The target is CcmA, the ATP-binding protein of a bacterial heme ABC exporter. Its site for the binder, a 75-residue minibinder, is a helix and the loops on either side.

Target sequence: MLSVNQVYKSFNRYNVLKGISFTQKQGEIIALMGNNGSGKTTLLRIIARIMKSDSGAISFQENDLLSNNSLYRKDILYLGHDPGMYSYLTAKENLHFSLTLRREVVSKIMIEESLDRYELSHFANEPIAVFSKGMLQKLKLVHADLVSWKLLLFDEPFTGLDQSGIDLVDRLINKWKNNNKSVIMVLHNKKRAEEYAHTRLIINSGRIDLA

Starting binder sequence: GLPAEFARVDAEFNRNVQKGLDLWAKHAGLADGPDRSADNKRQQKETMAEFFRTFSRLTEQNEKLARLQKMIDAQ

A model of the two together, with the target as the first chain:
């Protein structure tokens, strides 16, 4: 379903990606692993079309993802380190605006119920500028659960969470497995990668290494 | 026809998306900058009010686009 072929990326004198190639089948959950600075975030941003590669090819559902005419931009959801959230809006407003930008029509009741499921109902009308790191992470889980996507790119889904939040991620990943959803998630813990992913991809100094 | 109307509303939607993002950036600059005058606070309030009006318009257009797409698909 996803095919990444010989993707290169450099910044000034840094060669960050040095010919990344891999494939992902429909319904495959991939754990993307490697040391900080190995190129994991850069790779996800290129697949998400937030960043341009220097060269290479990416196809998704047999269509060129890097083409300007691609209609598949809303099929990919990227949940990264950087807040893509609007600090002065409430959680409800952020979800509504984000979903509107993706052409989703979602009722206010659905938003409220989802915030409740992720333990954010008491903060639904607070600006996200006052949210803790864990609350912001839970809001990303709400996005992943509400938004229609075919490929999820999730950078460190467990970060900043207490045990109840970890349980929420666990339930979401199992839901995605049961629904044949395609996911690439950055994980640092080998035990979690073995528990949740079908495949581990290890990036070492900008290259795919054998798992 | 329906495809032409869809294209027109789609173009308006995209322009309003950019307007909303621009209003957001303007508000952030006003709020995060050093100016604490009453005039700055008034501009912040006005910018946020225009943002919410633009967002309301985007919501209406999104619903219209969904309806138009459903009608096109039914043909």

The target's helix presents Glu93, His96, Phe97, Thr100 and Leu101. One loop carries Tyr86, Tyr88 and Leu89, and the other Arg103, Glu104 and Val105. Two binder helices lie against this surface.

All structures here are computed models of target and binder, so the binding outcomes are predictions, not measurements. Each trial changes the binder and is compared with the baseline, the best design so far.

Could changing Asp10 to Ser and Leu58 to Tyr give the binder a tighter hold? No, a far looser hold is predicted. In the baseline, Asp10 on the first helix forms a salt bridge with target Arg103, while Leu58 on the second grazes target Phe97 and Thr100. The variant cannot be placed reliably on the target. Lost charge pairing or crowding by tyrosine could be responsible.

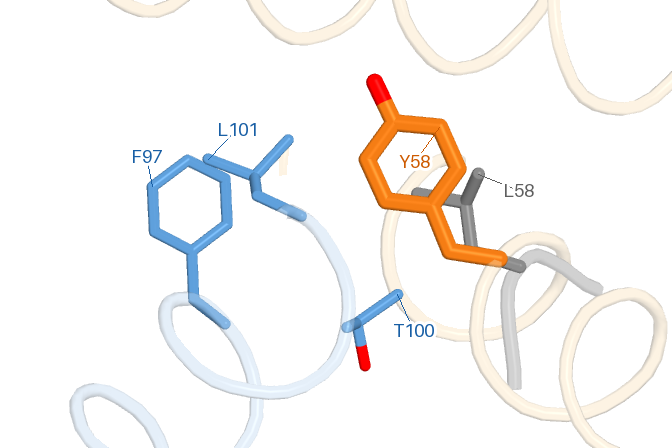
Leu58 to Tyr beside target Phe97, Thr100 and Leu101, with the old side chain gray, the new one orange and target residues blue. Only one of the repeated predictions is pictured each time, with dashes for its possible hydrogen bonds; a bond that most other predictions lack is treated as absent in the text.

Is changing Ala28 to Ile and Phe52 to Asn expected to increase affinity? No, a decrease is expected. Position 28, on the first helix, makes no lasting target contact with either side chain. Phe52, on the second, rests against target Leu89 and Glu93, whereas the smaller, polar asparagine only brushes Leu89. Lost packing is the likelier cause, though neither change is tested alone.

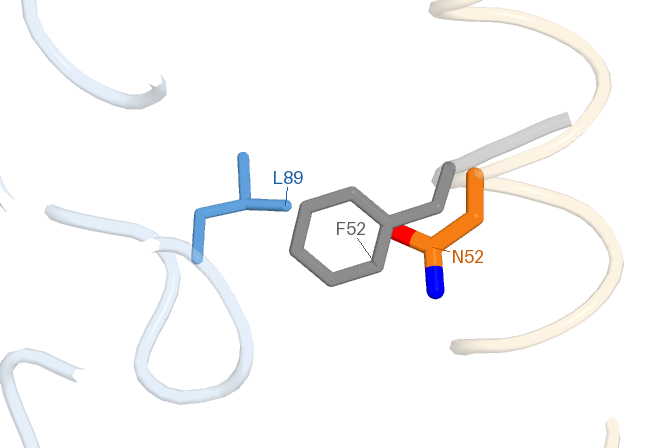
Phe52 to Asn near target Leu89, with the old binder laid onto the new pose.

Is there reason to worry about changing Asp10 to Glu? No, it is predicted to enhance binding. Both acids form a salt bridge with target Arg103, so the contacts alone do not explain the gain. Glutamate's extra methylene may let the charges meet more comfortably. This variant becomes the baseline.

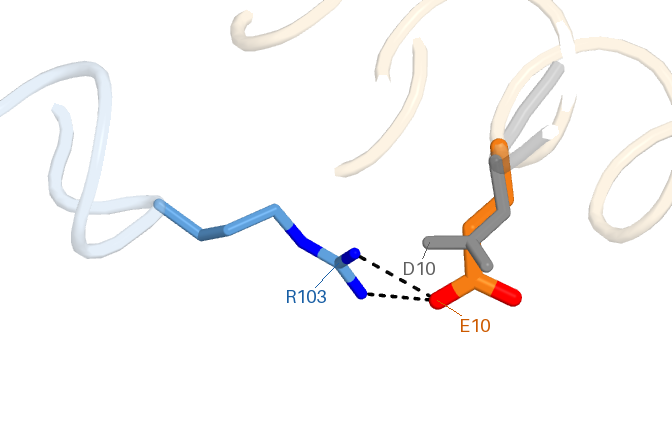
Asp10 to Glu beside target Arg103.

Would you keep or drop a variant changing His27 to Trp and Phe55 to Arg? Drop it; predicted binding suffers greatly. His27, on the first helix, lies against target Tyr88, and Phe55, on the second, against target His96 and Phe97. The variant yields no dependable pose. Arginine may be costly to bury among those rings, or tryptophan too bulky.

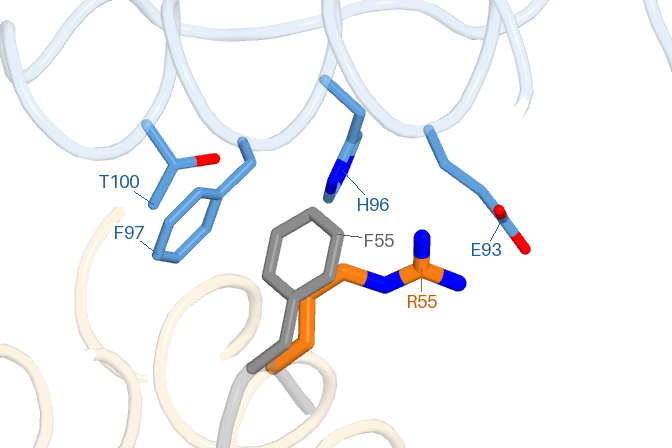
Phe55 to Arg among target Glu93, His96, Phe97 and Thr100.

How would you summarise the effect of changing Phe55 to Leu? Predicted binding is reduced. Leucine still meets target His96 and Phe97 and adds Thr100, while binder Thr59 gains a hydrogen bond to His96. These contacts do not account for the decline. Perhaps a flat aromatic ring fits the target's rings better than a branched side chain does.

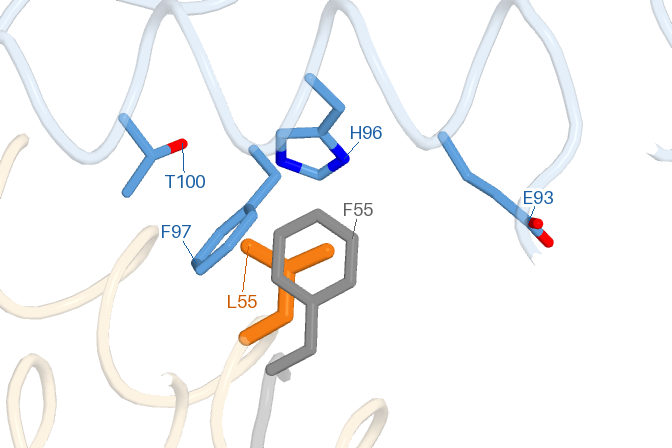
Phe55 to Leu among target Glu93, His96, Phe97 and Thr100.

Could changing His27 to Leu and Phe52 to Lys tighten the hold on the target? No, the modelled hold stays similar. Leucine takes over histidine's contact with target Tyr88. Lysine trades packing against target Leu89 and Glu93 for a salt bridge with Glu93, and binder Met48 gains contact with target Tyr88 and Leu89. Gains and losses may cancel, and neither change is carried forward.

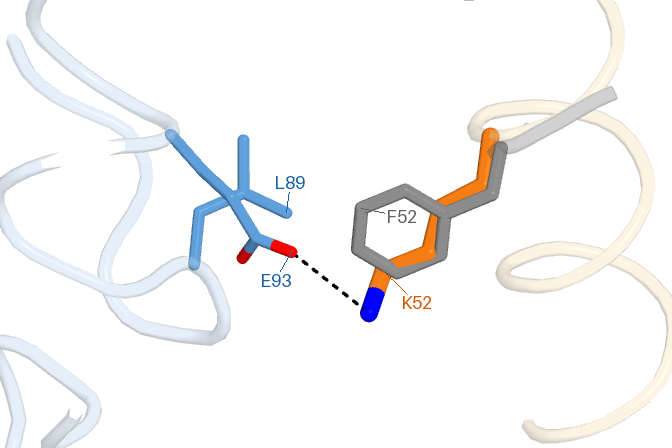
Phe52 to Lys beside target Leu89 and Glu93.

Is changing Asn62 to Asp expected to raise affinity? No, a large decrease is expected. Asn62, on the second helix, lies against target Arg103 and hydrogen-bonds to the backbone of target Glu104. With aspartate, no trustworthy pose emerges. Asparagine's amide can donate a hydrogen bond to a backbone carbonyl and a carboxylate cannot, which may explain why the similar shape is not enough.

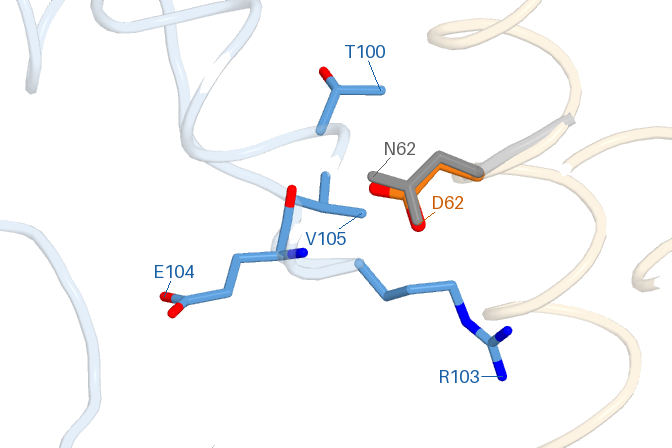
Asn62 to Asp, laid onto the earlier design's pose, near target Thr100, Arg103, Glu104 and Val105.

Is there reason to worry about changing Val17 to Gly and Leu21 to Lys? No, together they are predicted to enhance binding. Both sit on the first helix. Valine's packing against target Leu101 dwindles to a light touch with glycine, while Lys21 just reaches Leu101, where leucine had no consistent contact. Binder Phe13 also gains contact with Leu101, and binder Trp24 and Met48 with target Leu89. The helices may settle more closely, but neither change can be credited alone. Both enter the baseline.

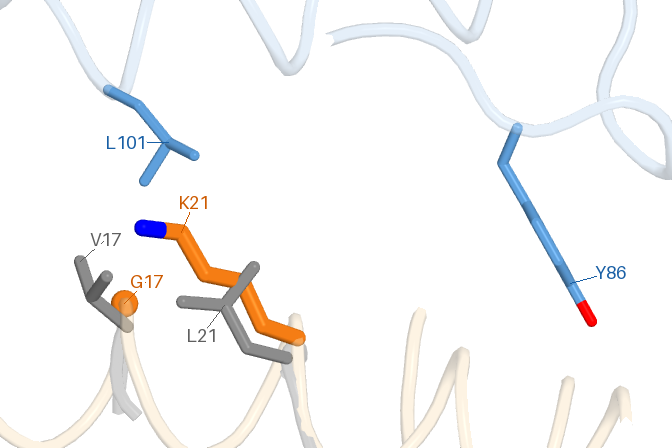
Val17 to Gly and Leu21 to Lys near target Tyr86 and Leu101.

Would you keep or drop the change of Glu10 to Lys? Drop it; computed binding suffers severely. Glutamate pairs with target Arg103, whereas the lysine variant finds no convincing position on the target. Reversing the charge probably turns an attraction into a repulsion.

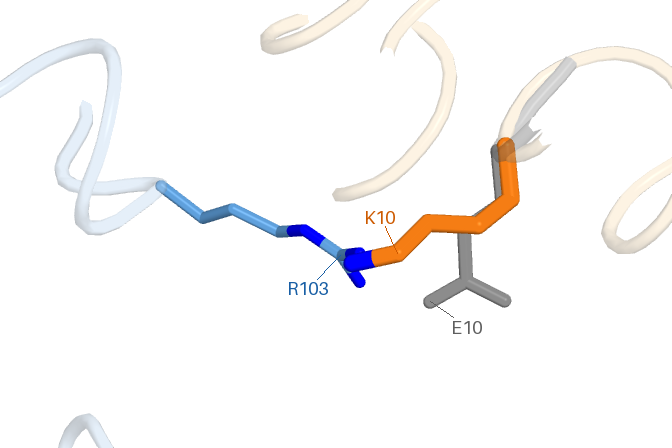
Glu10 to Lys, laid onto the earlier design's pose, beside target Arg103.

What, in brief, follows from changing Asp32 to Trp? Binding is predicted to be reduced. Asp32, on the first helix, hydrogen-bonds to target Tyr88, whereas tryptophan leans on target Ser87. Binder Trp24 and Met48 also lose their contacts with target Leu89, suggesting that the large ring disturbs packing along this loop in the present baseline.

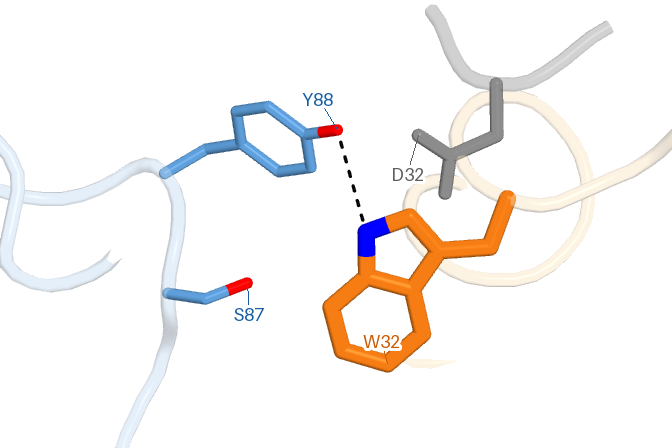
Asp32 to Trp beside target Ser87 and Tyr88.

Could changing Trp24 to Leu give the binder a tighter hold? Yes, a tighter hold is predicted. On the first helix, leucine gives up tryptophan's backbone hydrogen bond with target Tyr86 but keeps the packing against target Tyr86, Leu89 and Phe97. Binder Lys21 now settles against target Phe97 and Leu101. A smaller hydrophobic side chain may allow a closer fit that outweighs the lost bond. The change joins the baseline.

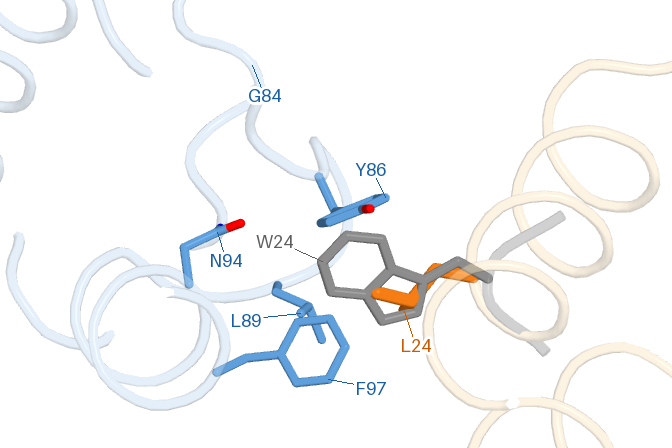
Trp24 to Leu among target Gly84, Tyr86, Leu89, Asn94 and Phe97.

Is changing Pro3 to Glu expected to increase affinity? No, essentially no change is expected. Neither residue makes a sustained target contact from this spot at the start of the first helix, which probably explains the indifference. The baseline keeps proline.

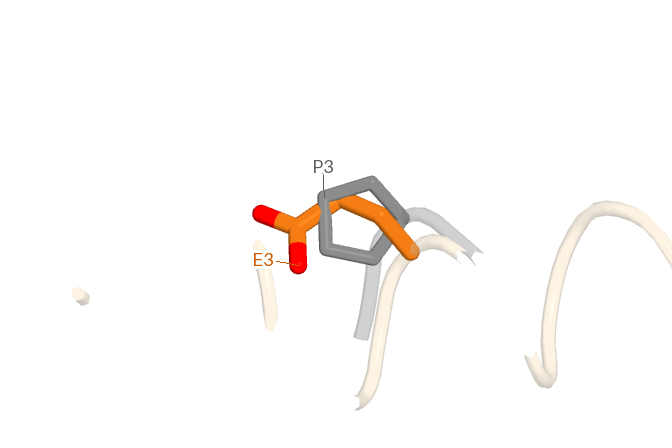
Pro3 to Glu, with no target residue close enough to be drawn.

Is there reason to worry about changing Glu10 to Tyr? Yes, binding is predicted to worsen greatly. The salt bridge with target Arg103 disappears, and tyrosine meets target Tyr88, in the site's other loop. Binder Leu58 gains contact with target Phe97, but binder Lys21, Met48 and Leu65 lose target Leu101, Leu89 and Arg103, respectively. This suggests that the binder shifts without its acidic anchor.

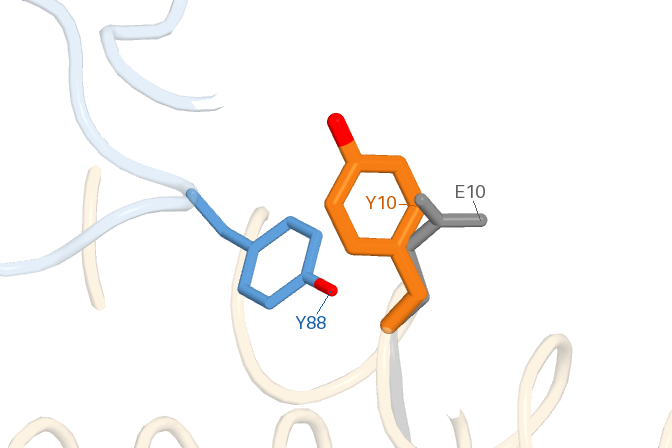
Glu10 to Tyr near target Tyr88, with the old binder laid onto the new pose.

Would you keep or drop the change of Leu65 to Ala? Either would do; predicted binding hardly shifts. Leucine, on the second helix, rests against target Arg103, which alanine scarcely reaches. Binder Asn62 gains a hydrogen bond to that arginine, possibly compensating. The baseline retains leucine.

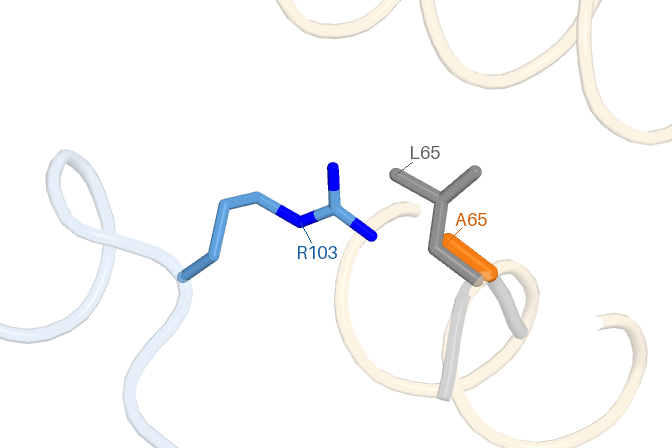
Leu65 to Ala beside target Arg103.

How would you summarise the effect of changing Asp32 to Trp in the current baseline? Predicted binding is about unaltered. Aspartate both hydrogen-bonds to and lies against target Tyr88, and tryptophan preserves only the packing. The baseline in which this change hurt differs only in having Trp24, so Leu24 may leave more room to accommodate the ring. Asp32 stays.

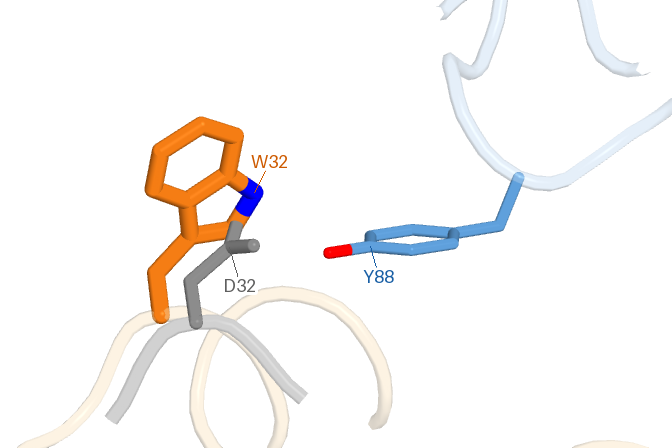
Asp32 to Trp beside target Tyr88.

The best design in the series combines Asp10 to Glu, Val17 to Gly, Leu21 to Lys and Trp24 to Leu. It is predicted to bind far better than the start, and its interface is modelled with confidence.

Final binder sequence: GLPAEFARVEAEFNRNGQKGKDLLAKHAGLADGPDRSADNKRQQKETMAEFFRTFSRLTEQNEKLARLQKMIDAQ

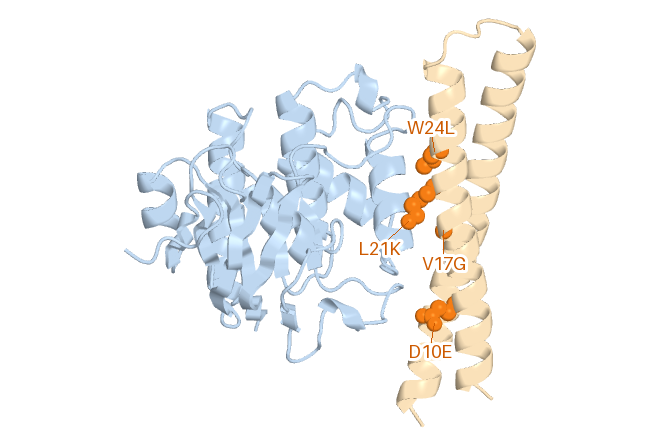
The final complex, with the target pale blue, the binder pale orange and side chains that differ from the start as orange spheres.

Around target Arg103 and Glu104, the predictions favor specific polar partners: an acid at binder position 10, preferably glutamate, and asparagine at 62. They disfavor lysine or tyrosine at 10 and aspartate at 62.

Across target Leu89, Phe97 and Leu101, they favor well-fitted hydrophobic packing, with leucine over tryptophan at binder position 24 and phenylalanine over leucine at 55. Binder Phe13, Met48, Phe51 and Phe52 complete this surface, and Gly17 and Lys21 are favored as a pair.

At target Tyr88, binder His27, Ala31 and Asp32 supply the contacts, and tryptophan at 32 is at best neutral. Binder positions 3 and 65 tolerate the changes tried. Ser10, Ile28, Trp27, Asn52, Arg55 and Tyr58 in the binder warrant caution, although each appears only within a disfavored pair.